# Recognition of segregation and condensation protein B by a minibinder

The target was segregation and condensation protein B from Eubacteriales, possibly a single domain of it. The site considered here spanned helices, loops and a short stretch of strand.

Target sequence: MKEKEIQSVIESMLFIWGDPLHVKTIAEVLELPPEFIRKVILDLKKEYEREERGIQIIEVNNSFQLCTNTKNYEYIQKLCTPPQNKGLTQAALEVLAIIAYKQPITRHEIEGIRGVKSDKAIHTLLEKELIYEQGRLEKTGRPILYGTTETFLKAFGLSSLEELPAIENFEKLDFDENEINKTDE

Starting binder: MEEEEEIPKERIELLKGFLVFIIEARKRIKRRRRRARRGGFSAADFFIFDFLEDFLDDAEEKARKIIEKAQ

Structure prediction before any mutation:
């Protein structure tokens, strides 16, 4: 393959991957030495910089990722401003909290904790892809077991559910910690 | 009798845990936006900022109201 053809393949890989993609993984797919792949990516990165493209390549350790050009930050930030009508109802928020901490869990068990019917809240969370039907309990009626999705983990910046705060630590928290976070940077 | 008292406590304790979690997530989004200012937005950043920032702000406000009412 010519170098430009290799750059085209790598560009496509970085585009579809979305997250940093390790040089070793790229090298394995292309059956080429990692050091050569790294050189090709760095040449492509320089070309993007020279052309002042709206897309740039960044390096994170031994991985590479496509990102927007920093000089376009303000335009991309404006584009990323969400509509004001997004959010969860109080019922859906409560159900999501219960599922996050108690999954896998059935609707009946959720309703036992809340004291009210929760089928509408569950439906909303399913539509927003924050929860999913993880399986069915092997009991009478074979009720659905719910759990949180990878979308939930990404949204809350978690690598795994084990990173959820322990309930026992909440007595130490001052619920006015918004004051620490009010200084937007 | 004791059952009813446990149900309200467990519900509120879970929501307090989730509130801490929401606050931590907002801190991470704030750092991620700052990083995007210096290094650009990825496709993953667009999804996070397009949907989740306002979602987390709204979720925090609602969680605080529920907890405050229960106390």
């Amino acid at each position: 393959m010519k170098e430009k053809e290799i750059q085209s393949v790598i560009e496509s890989m970085l585009f579809i991957w979305g997250d940093p993609l390790h040089v070793k993984t790229i090298a394995e797919v292309l059956e080429l030495p990692p050091e050569f792949i790294r050189k090709v990516i760095l040449d492509l990165k320089k070309e993007y910089e020279r052309e002042e493209r709206g897309i740039q390549i960044i390096e994170v350790n031994n991985s590479f990722q496509l990102c927007t050009n920093t000089k376009n930050y303000e335009y991309i930030q404006k584009l990323c401003t969400p509509p004001q009508n997004k959010g969860l109802t109080q019922a859906a928020l409560e159900v999501l909290a219960i599922i996050a901490y108690k999954q896998p869990i059935t609707r009946h068990e959720i309703e036992g904790i809340r004291g009210v019917k929760s089928d509408k809240a569950i439906h909303t969370l399913l539509e927003k892809e924050l929860i999913y039907e993880q399986g069915r309990l092997e009991k009478t009626g074979r009720p659905i077991l719910y759990g949180t999705t990878e979308t939930f983990l990404k949204a809350f910046g978690l690598s795994s559910l084990e990173e959820l705060p322990a309930i026992e630590n909440f007595e130490k928290l001052d619920f006015d910690e918004n004051e620490i976070n009010k200084t937007d940077e | 009798m004791e059952e009813e008292e446990e149900i309200p406590k467990e519900r509120i304790e879970l929501l307090k845990g989730f509130l801490v979690f929401i606050i931590e997530a907002r801190k991470r989004i704030k750092r991620r936006r700052r990083r995007a200012r210096r290094g650009g937005f990825s496709a993953a950043d667009f999804f996070i900022f397009d949907f989740l920032e306002d979602f987390l702000d709204d979720a925090e406000e609602k969680a605080r109201k529920i907890i405050e009412k229960a106390q």

The 71-residue binder had two helices and, at the outset, no reliable placement on the target. All structures and binding effects were computed, not measured. Each design was made from, and compared with, the best so far, called the parent sequence. Mutated positions always belong to the binder.

## 1. Arg34 to Glu, Arg38 to Tyr, Gly39 to Arg

The predicted verdict on this variant was an equivalent binder. The mutations lowered the positive charge of the first helix, but the binder still found no dependable pose, and they were dropped.

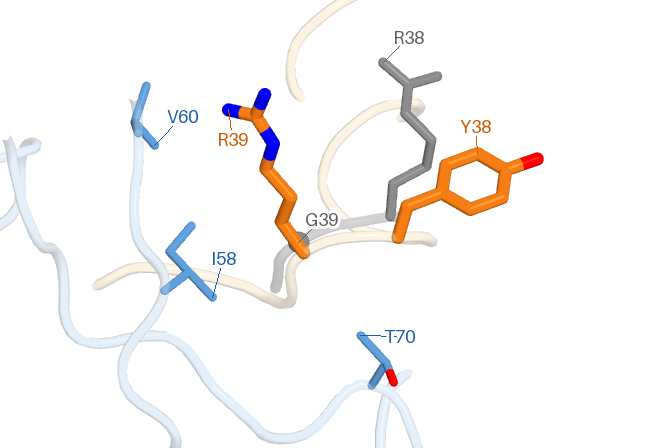
Gly39 to Arg and Arg38 to Tyr near target Ile58, Val60 and Thr70, with old side chains gray, new ones orange and target residues blue. These views use one predicted model apiece and draw its polar contacts as dashes; the description keeps to bonds found in a majority of the models.

## 2. Gly39 to Asn, Phe55 to His

For this pair, predicted binding held steady. Making a position in each helix more polar left the placement uncertain, with no contacts to interpret. The parent sequence stayed.

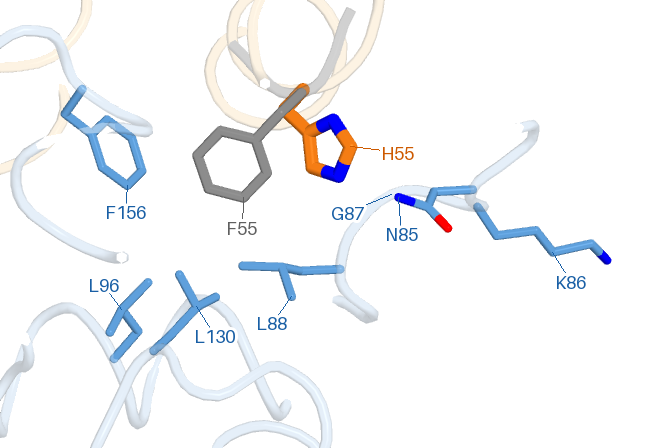
Phe55 to His near target Leu88, Leu96 and Phe156.

## 3. Glu13 to Lys, Gly39 to Asn, Ala43 to Arg

Given these mutations, the model expected improved binding. A defined pose appeared. In the first helix, Lys13 lay against target Ile167 and formed a salt bridge with Glu171, which a glutamate would probably have repelled, while Asn39 met target Ile58. In the second, Arg43 hydrogen-bonded to the backbone of target Phe15 and Ile16. This became the parent sequence.

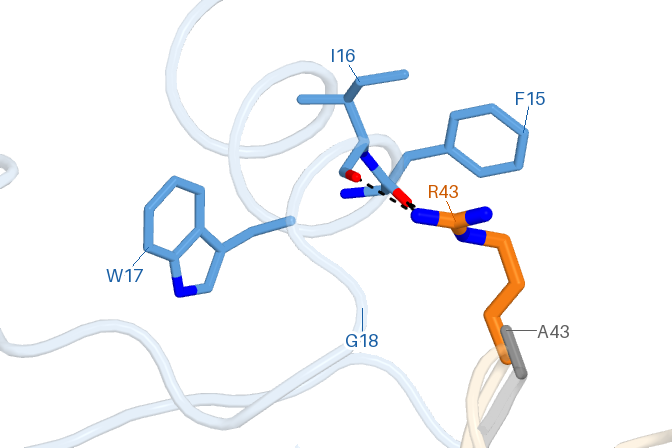
Ala43 to Arg beside target Phe15 and Ile16.

## 4. Phe46 to Met, Leu52 to Ala

Predicted binding after these second-helix mutations was unchanged. Met46 kept target Cys80 but lost Leu79, and the short Ala52 no longer reached target Ala155. A new hydrogen bond from binder Arg35 to target Gln65 may have compensated. Neither mutation was kept.

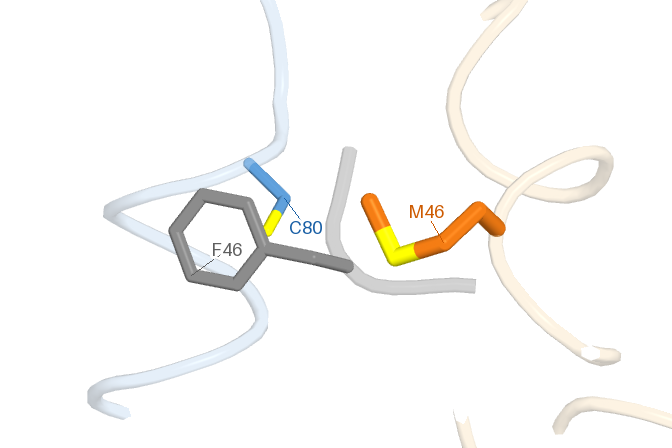
Phe46 to Met beside target Cys80, with the old binder laid onto the new pose.

## 5. Phe18 to Ile, Arg43 to Phe, Phe46 to Met

This variant was predicted to be an impaired binder. The pose became unreliable, and the design was discarded. Phe18, in the first helix, had sat among target Leu93, Leu96, Ala97, Tyr101, Phe152 and Phe156, a hydrophobic pocket that isoleucine might underfill. Phe43 could not make arginine's hydrogen bonds. Met46, tolerated earlier, seemed the least likely cause.

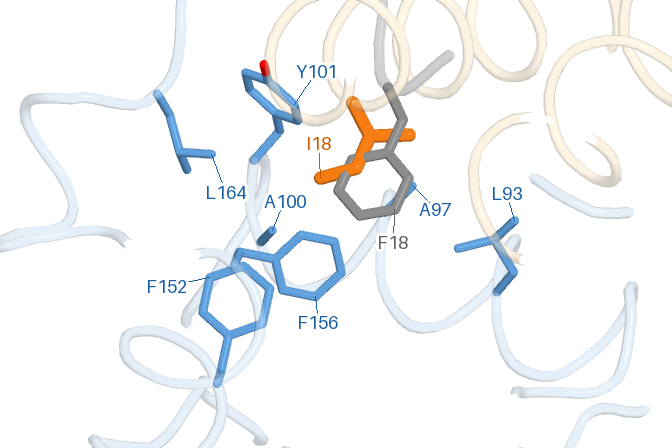
Phe18 to Ile among target Leu93, Tyr101, Phe152 and Phe156.

## 6. Ala25 to Trp, Ile66 to His

For these mutations, predicted binding was lower. Ala25 of the first helix had rested on target Phe156, and Ile66 of the second on target Gln90 and Glu94. Crowding by tryptophan or the loss of isoleucine's aliphatic surface could explain why the pose dissolved. Both were rejected.

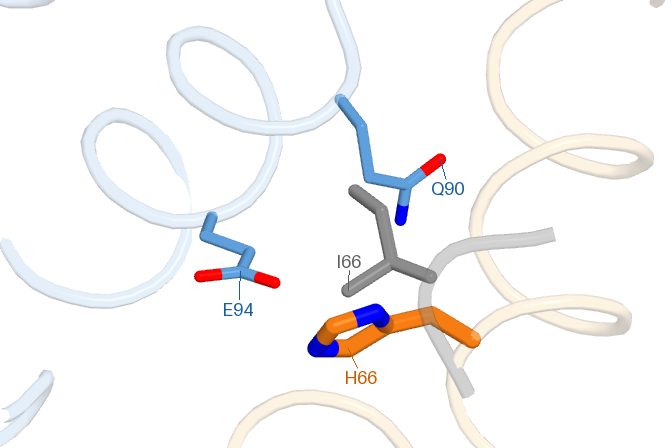
Ile66 to His beside target Gln90 and Glu94.

## 7. Arg11 to Tyr, Lys13 to Glu, Phe47 to Leu

Here the model expected diminished binding. Arg11 and Lys13 had formed salt bridges with target Glu94 and Glu171, whereas Phe47 had no lasting partner. Removing those charge pairs plausibly cost the binder its defined placement. The parent sequence stayed.

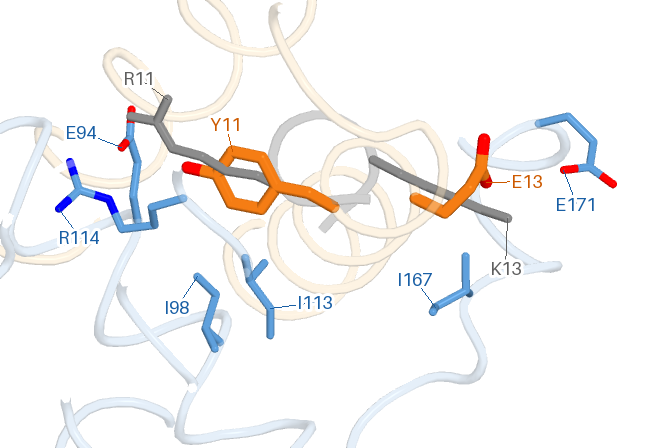
Arg11 to Tyr and Lys13 to Glu near target Glu94, Ile113, Ile167 and Glu171.

## 8. Phe21 to Leu, Arg37 to Lys, Arg43 to Leu

Binding after these mutations was predicted to improve. In the first helix, Leu21 retained target Phe156, Leu158 and Pro165 but released Phe152 and Leu164, and Lys37 kept target Tyr73 without the salt bridge to Glu74. Leu43 gave up the backbone hydrogen bonds and only grazed the target. These losses did not explain the gain, but all three mutations were carried forward.

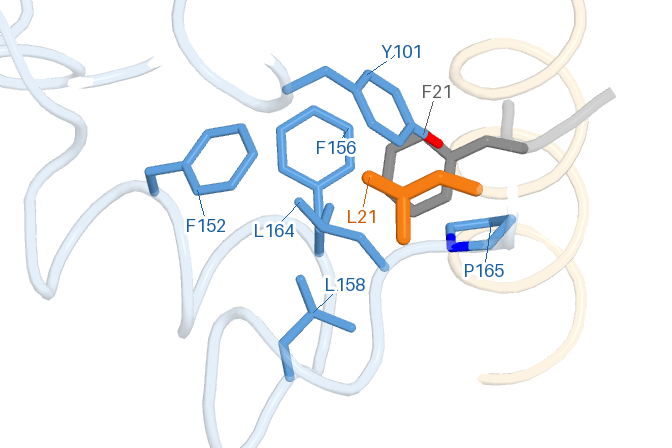
Phe21 to Leu among target Phe156, Leu158 and Pro165.

## 9. Leu15 to Phe, Ser42 to Gln

The computed verdict was an impaired binder. Phe15, in the first helix, added target Ala97 to its contact with Glu94. Gln42, in the connecting loop, gained a hydrogen bond to target Gln65, and binder Asp50 reached target Cys80. The added contacts left the decline unexplained, and the design was set aside.

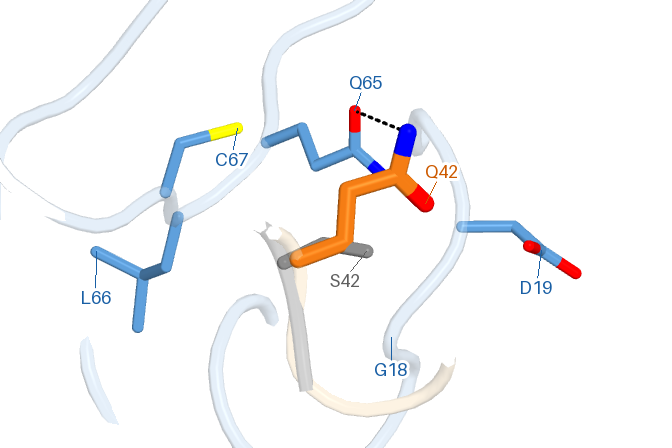
Ser42 to Gln beside target Gln65.

## 10. Phe51 to Glu, Ile66 to Leu, Glu68 to Arg

For these second-helix mutations, modelled binding was steady. Leu66 met target Gln90 and Glu94 as isoleucine had, suggesting that either aliphatic residue served. Glu51 lost only a glancing contact with target Pro82, and position 68 remained unengaged. None was retained.

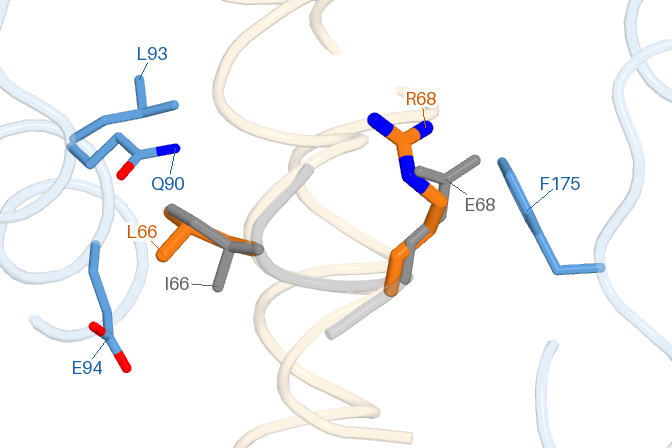
Ile66 to Leu and Glu68 to Arg near target Gln90, Glu94 and Phe175.

## 11. Glu24 to Arg, Lys69 to Glu

Given this pair, the model expected improved binding. Position 24, in the first helix, went from brushing target Ile180 to brushing Pro165. Position 69 had no stable partner either way, and binder Asp58 lost its hydrogen bond to the backbone of target Leu88. The contacts offered no explanation. This became the parent sequence.

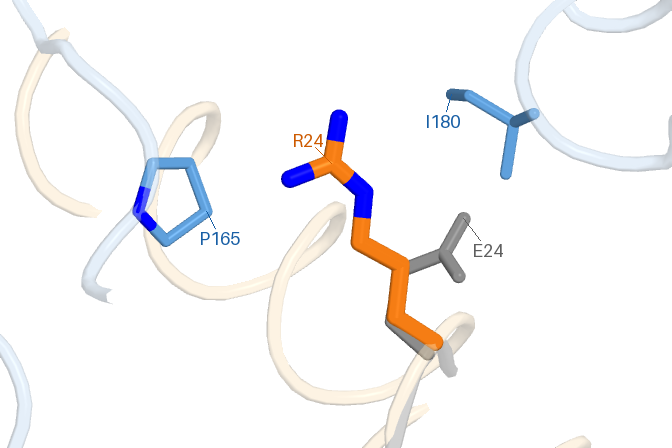
Glu24 to Arg near target Pro165 and Ile180.

## 12. Phe18 to Trp, Asp58 to Glu, Lys62 to Met

Predicted binding after these mutations was sharply reduced. No trustworthy pose remained. Tryptophan may have overfilled the pocket around Phe18. In the second helix, Asp58 had touched target Gly87, and Lys62 had donated a hydrogen bond to the backbone of target Leu88, which methionine's side chain could not do. All were discarded.

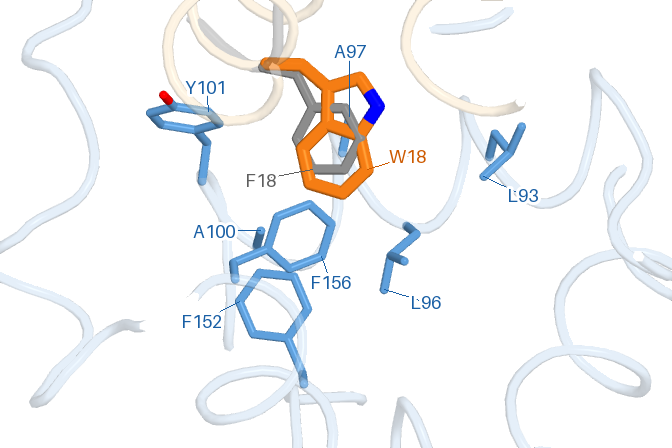
Phe18 to Trp among target Leu93, Ala97, Tyr101 and Phe156.

## 13. Leu15 to Asn, Ser42 to Gln, Phe51 to His

This variant was computed to be an equivalent binder. Asn15 replaced nonpolar contact with target Glu94 by a hydrogen bond, Gln42 bonded to target Gln65 as serine had, and His51 kept target Pro82 while exchanging Asn85 for Thr81. Tolerance of Gln42 here hinted that Phe15 had been the liability in design 9. The parent sequence stayed.

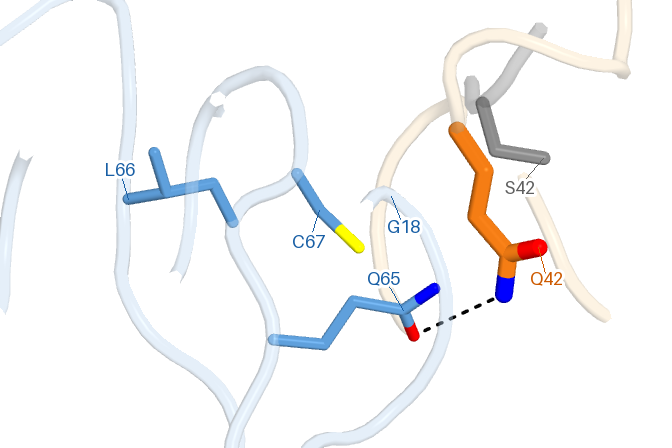
Ser42 to Gln near target Gln65 and Leu66.

## 14. Leu21 to Tyr, Phe46 to Arg

For this pair, predicted binding was far lower. Tyr21 additionally reached target Glu163 and Leu164, while Arg46 scarcely met target Cys80, and binder Phe18 lost target Ala100. Phenylalanine had once been accommodated at both positions, so a hydroxyl or a charge in nonpolar surroundings was a plausible cause. Both were rejected.

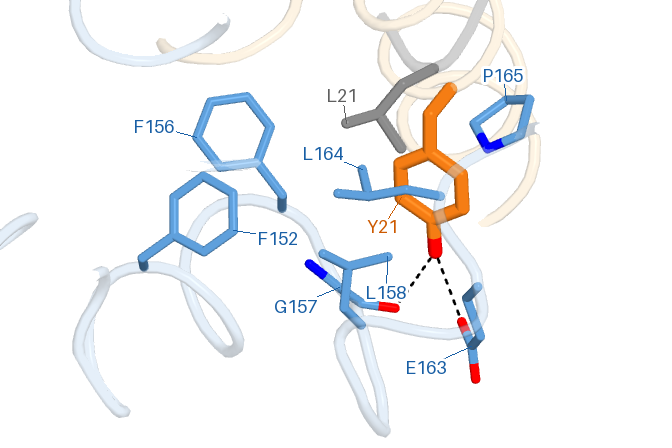
Leu21 to Tyr among target Phe156, Leu158, Glu163 and Leu164.

## 15. Leu43 to Arg, Asp50 to Thr

With these second-helix mutations, the model expected improved binding. Position 43 traded contact with target Gly18 for a restored hydrogen bond to the backbone of target Phe15. Asp50 had skimmed target Gln77, whereas Thr50 settled against Cys80, which may suit an uncharged neighbor. Binder Phe41 and Phe46 gained target Gln77 and Leu79, although binder Ser42 and Phe51 lost contacts. Both mutations were carried forward.

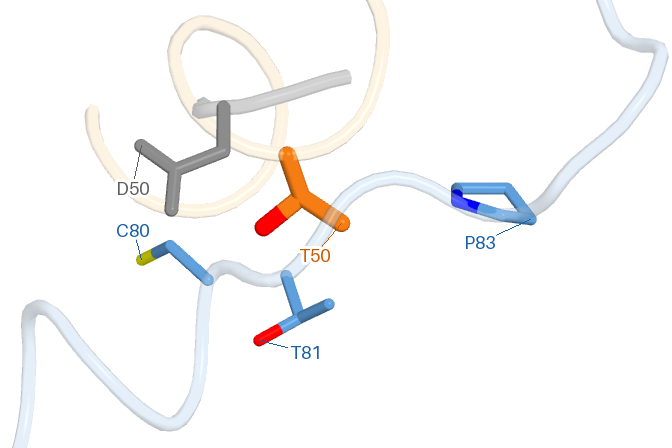
Asp50 to Thr near target Cys80, Thr81 and Pro83, with the old binder laid onto the new pose.

## 16. Thr50 to Phe, Glu61 to Arg, Ala63 to Met

Predicted binding after these mutations was unchanged. Phe50 added target Pro82 and a backbone hydrogen bond with Cys80, Met63 leaned more fully on target Leu93, and Arg61 remained free. Binder Phe18 lost Leu93 and Phe46 lost target Leu79, perhaps cancelling the gains. The parent sequence stayed.

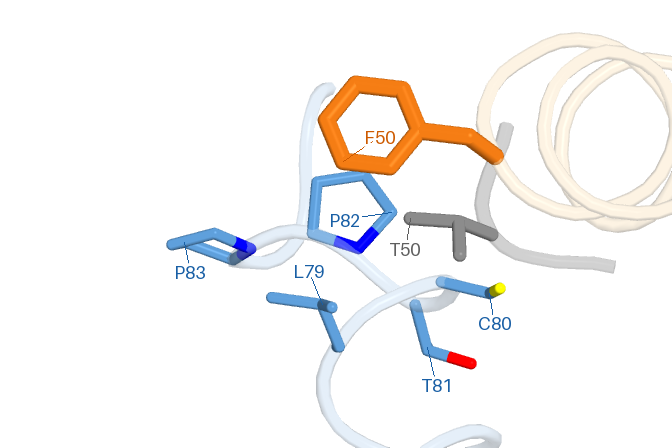
Thr50 to Phe beside target Cys80 and Pro82.

## What the target asked of a binder

Design 15 was the best overall, with a confidently modelled interface and far better predicted binding than the start. It carried Lys13, Leu21, Arg24, Lys37, Asn39, Arg43, Thr50 and Glu69.

Final binder: MEEEEEIPKERIKLLKGFLVLIIRARKRIKRRRRRAKRNGFSRADFFIFTFLEDFLDDAEEKARKIIEEAQ

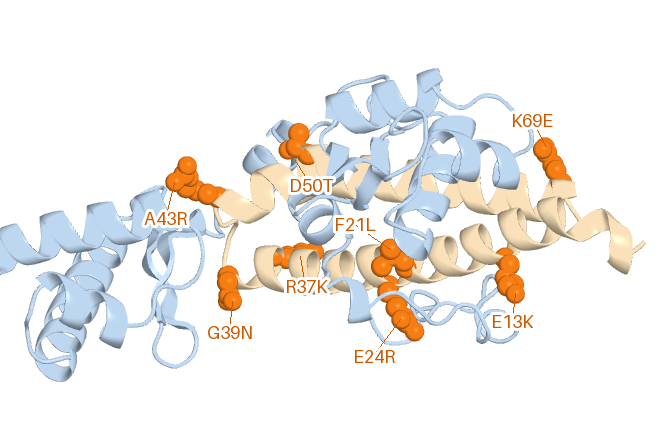
The final complex, with the target pale blue, the binder pale orange and side chains differing from the start as orange spheres.

Every design combined mutations, so preferences at single positions remained inferences. The predictions favored a hydrophobic core, with binder Phe18 in the pocket lined by target Leu93, Ala97 and Phe152, and binder Leu21, Ile22, Ala25, Phe55 and Leu56 around target Phe156. At a second patch, binder Phe41 joined the backbone of target Thr68, while nonpolar Phe46 and uncharged Thr50 covered target Cys80.

Around these, the predictions favored basic binder residues: Arg11 paired with target Glu94, Lys13 along target Ile167, and Lys62 and Arg43 bonding to the target backbone, although Leu43 was also workable. An aliphatic residue suited binder position 66.

The changes to avoid were those found in designs predicted to bind worse: resizing Phe18, bulky rings at 15 or 25, Tyr21, Arg46, and removing the positive charge at 11, 13 or 62. Additional contacts alone did not reliably improve predicted binding.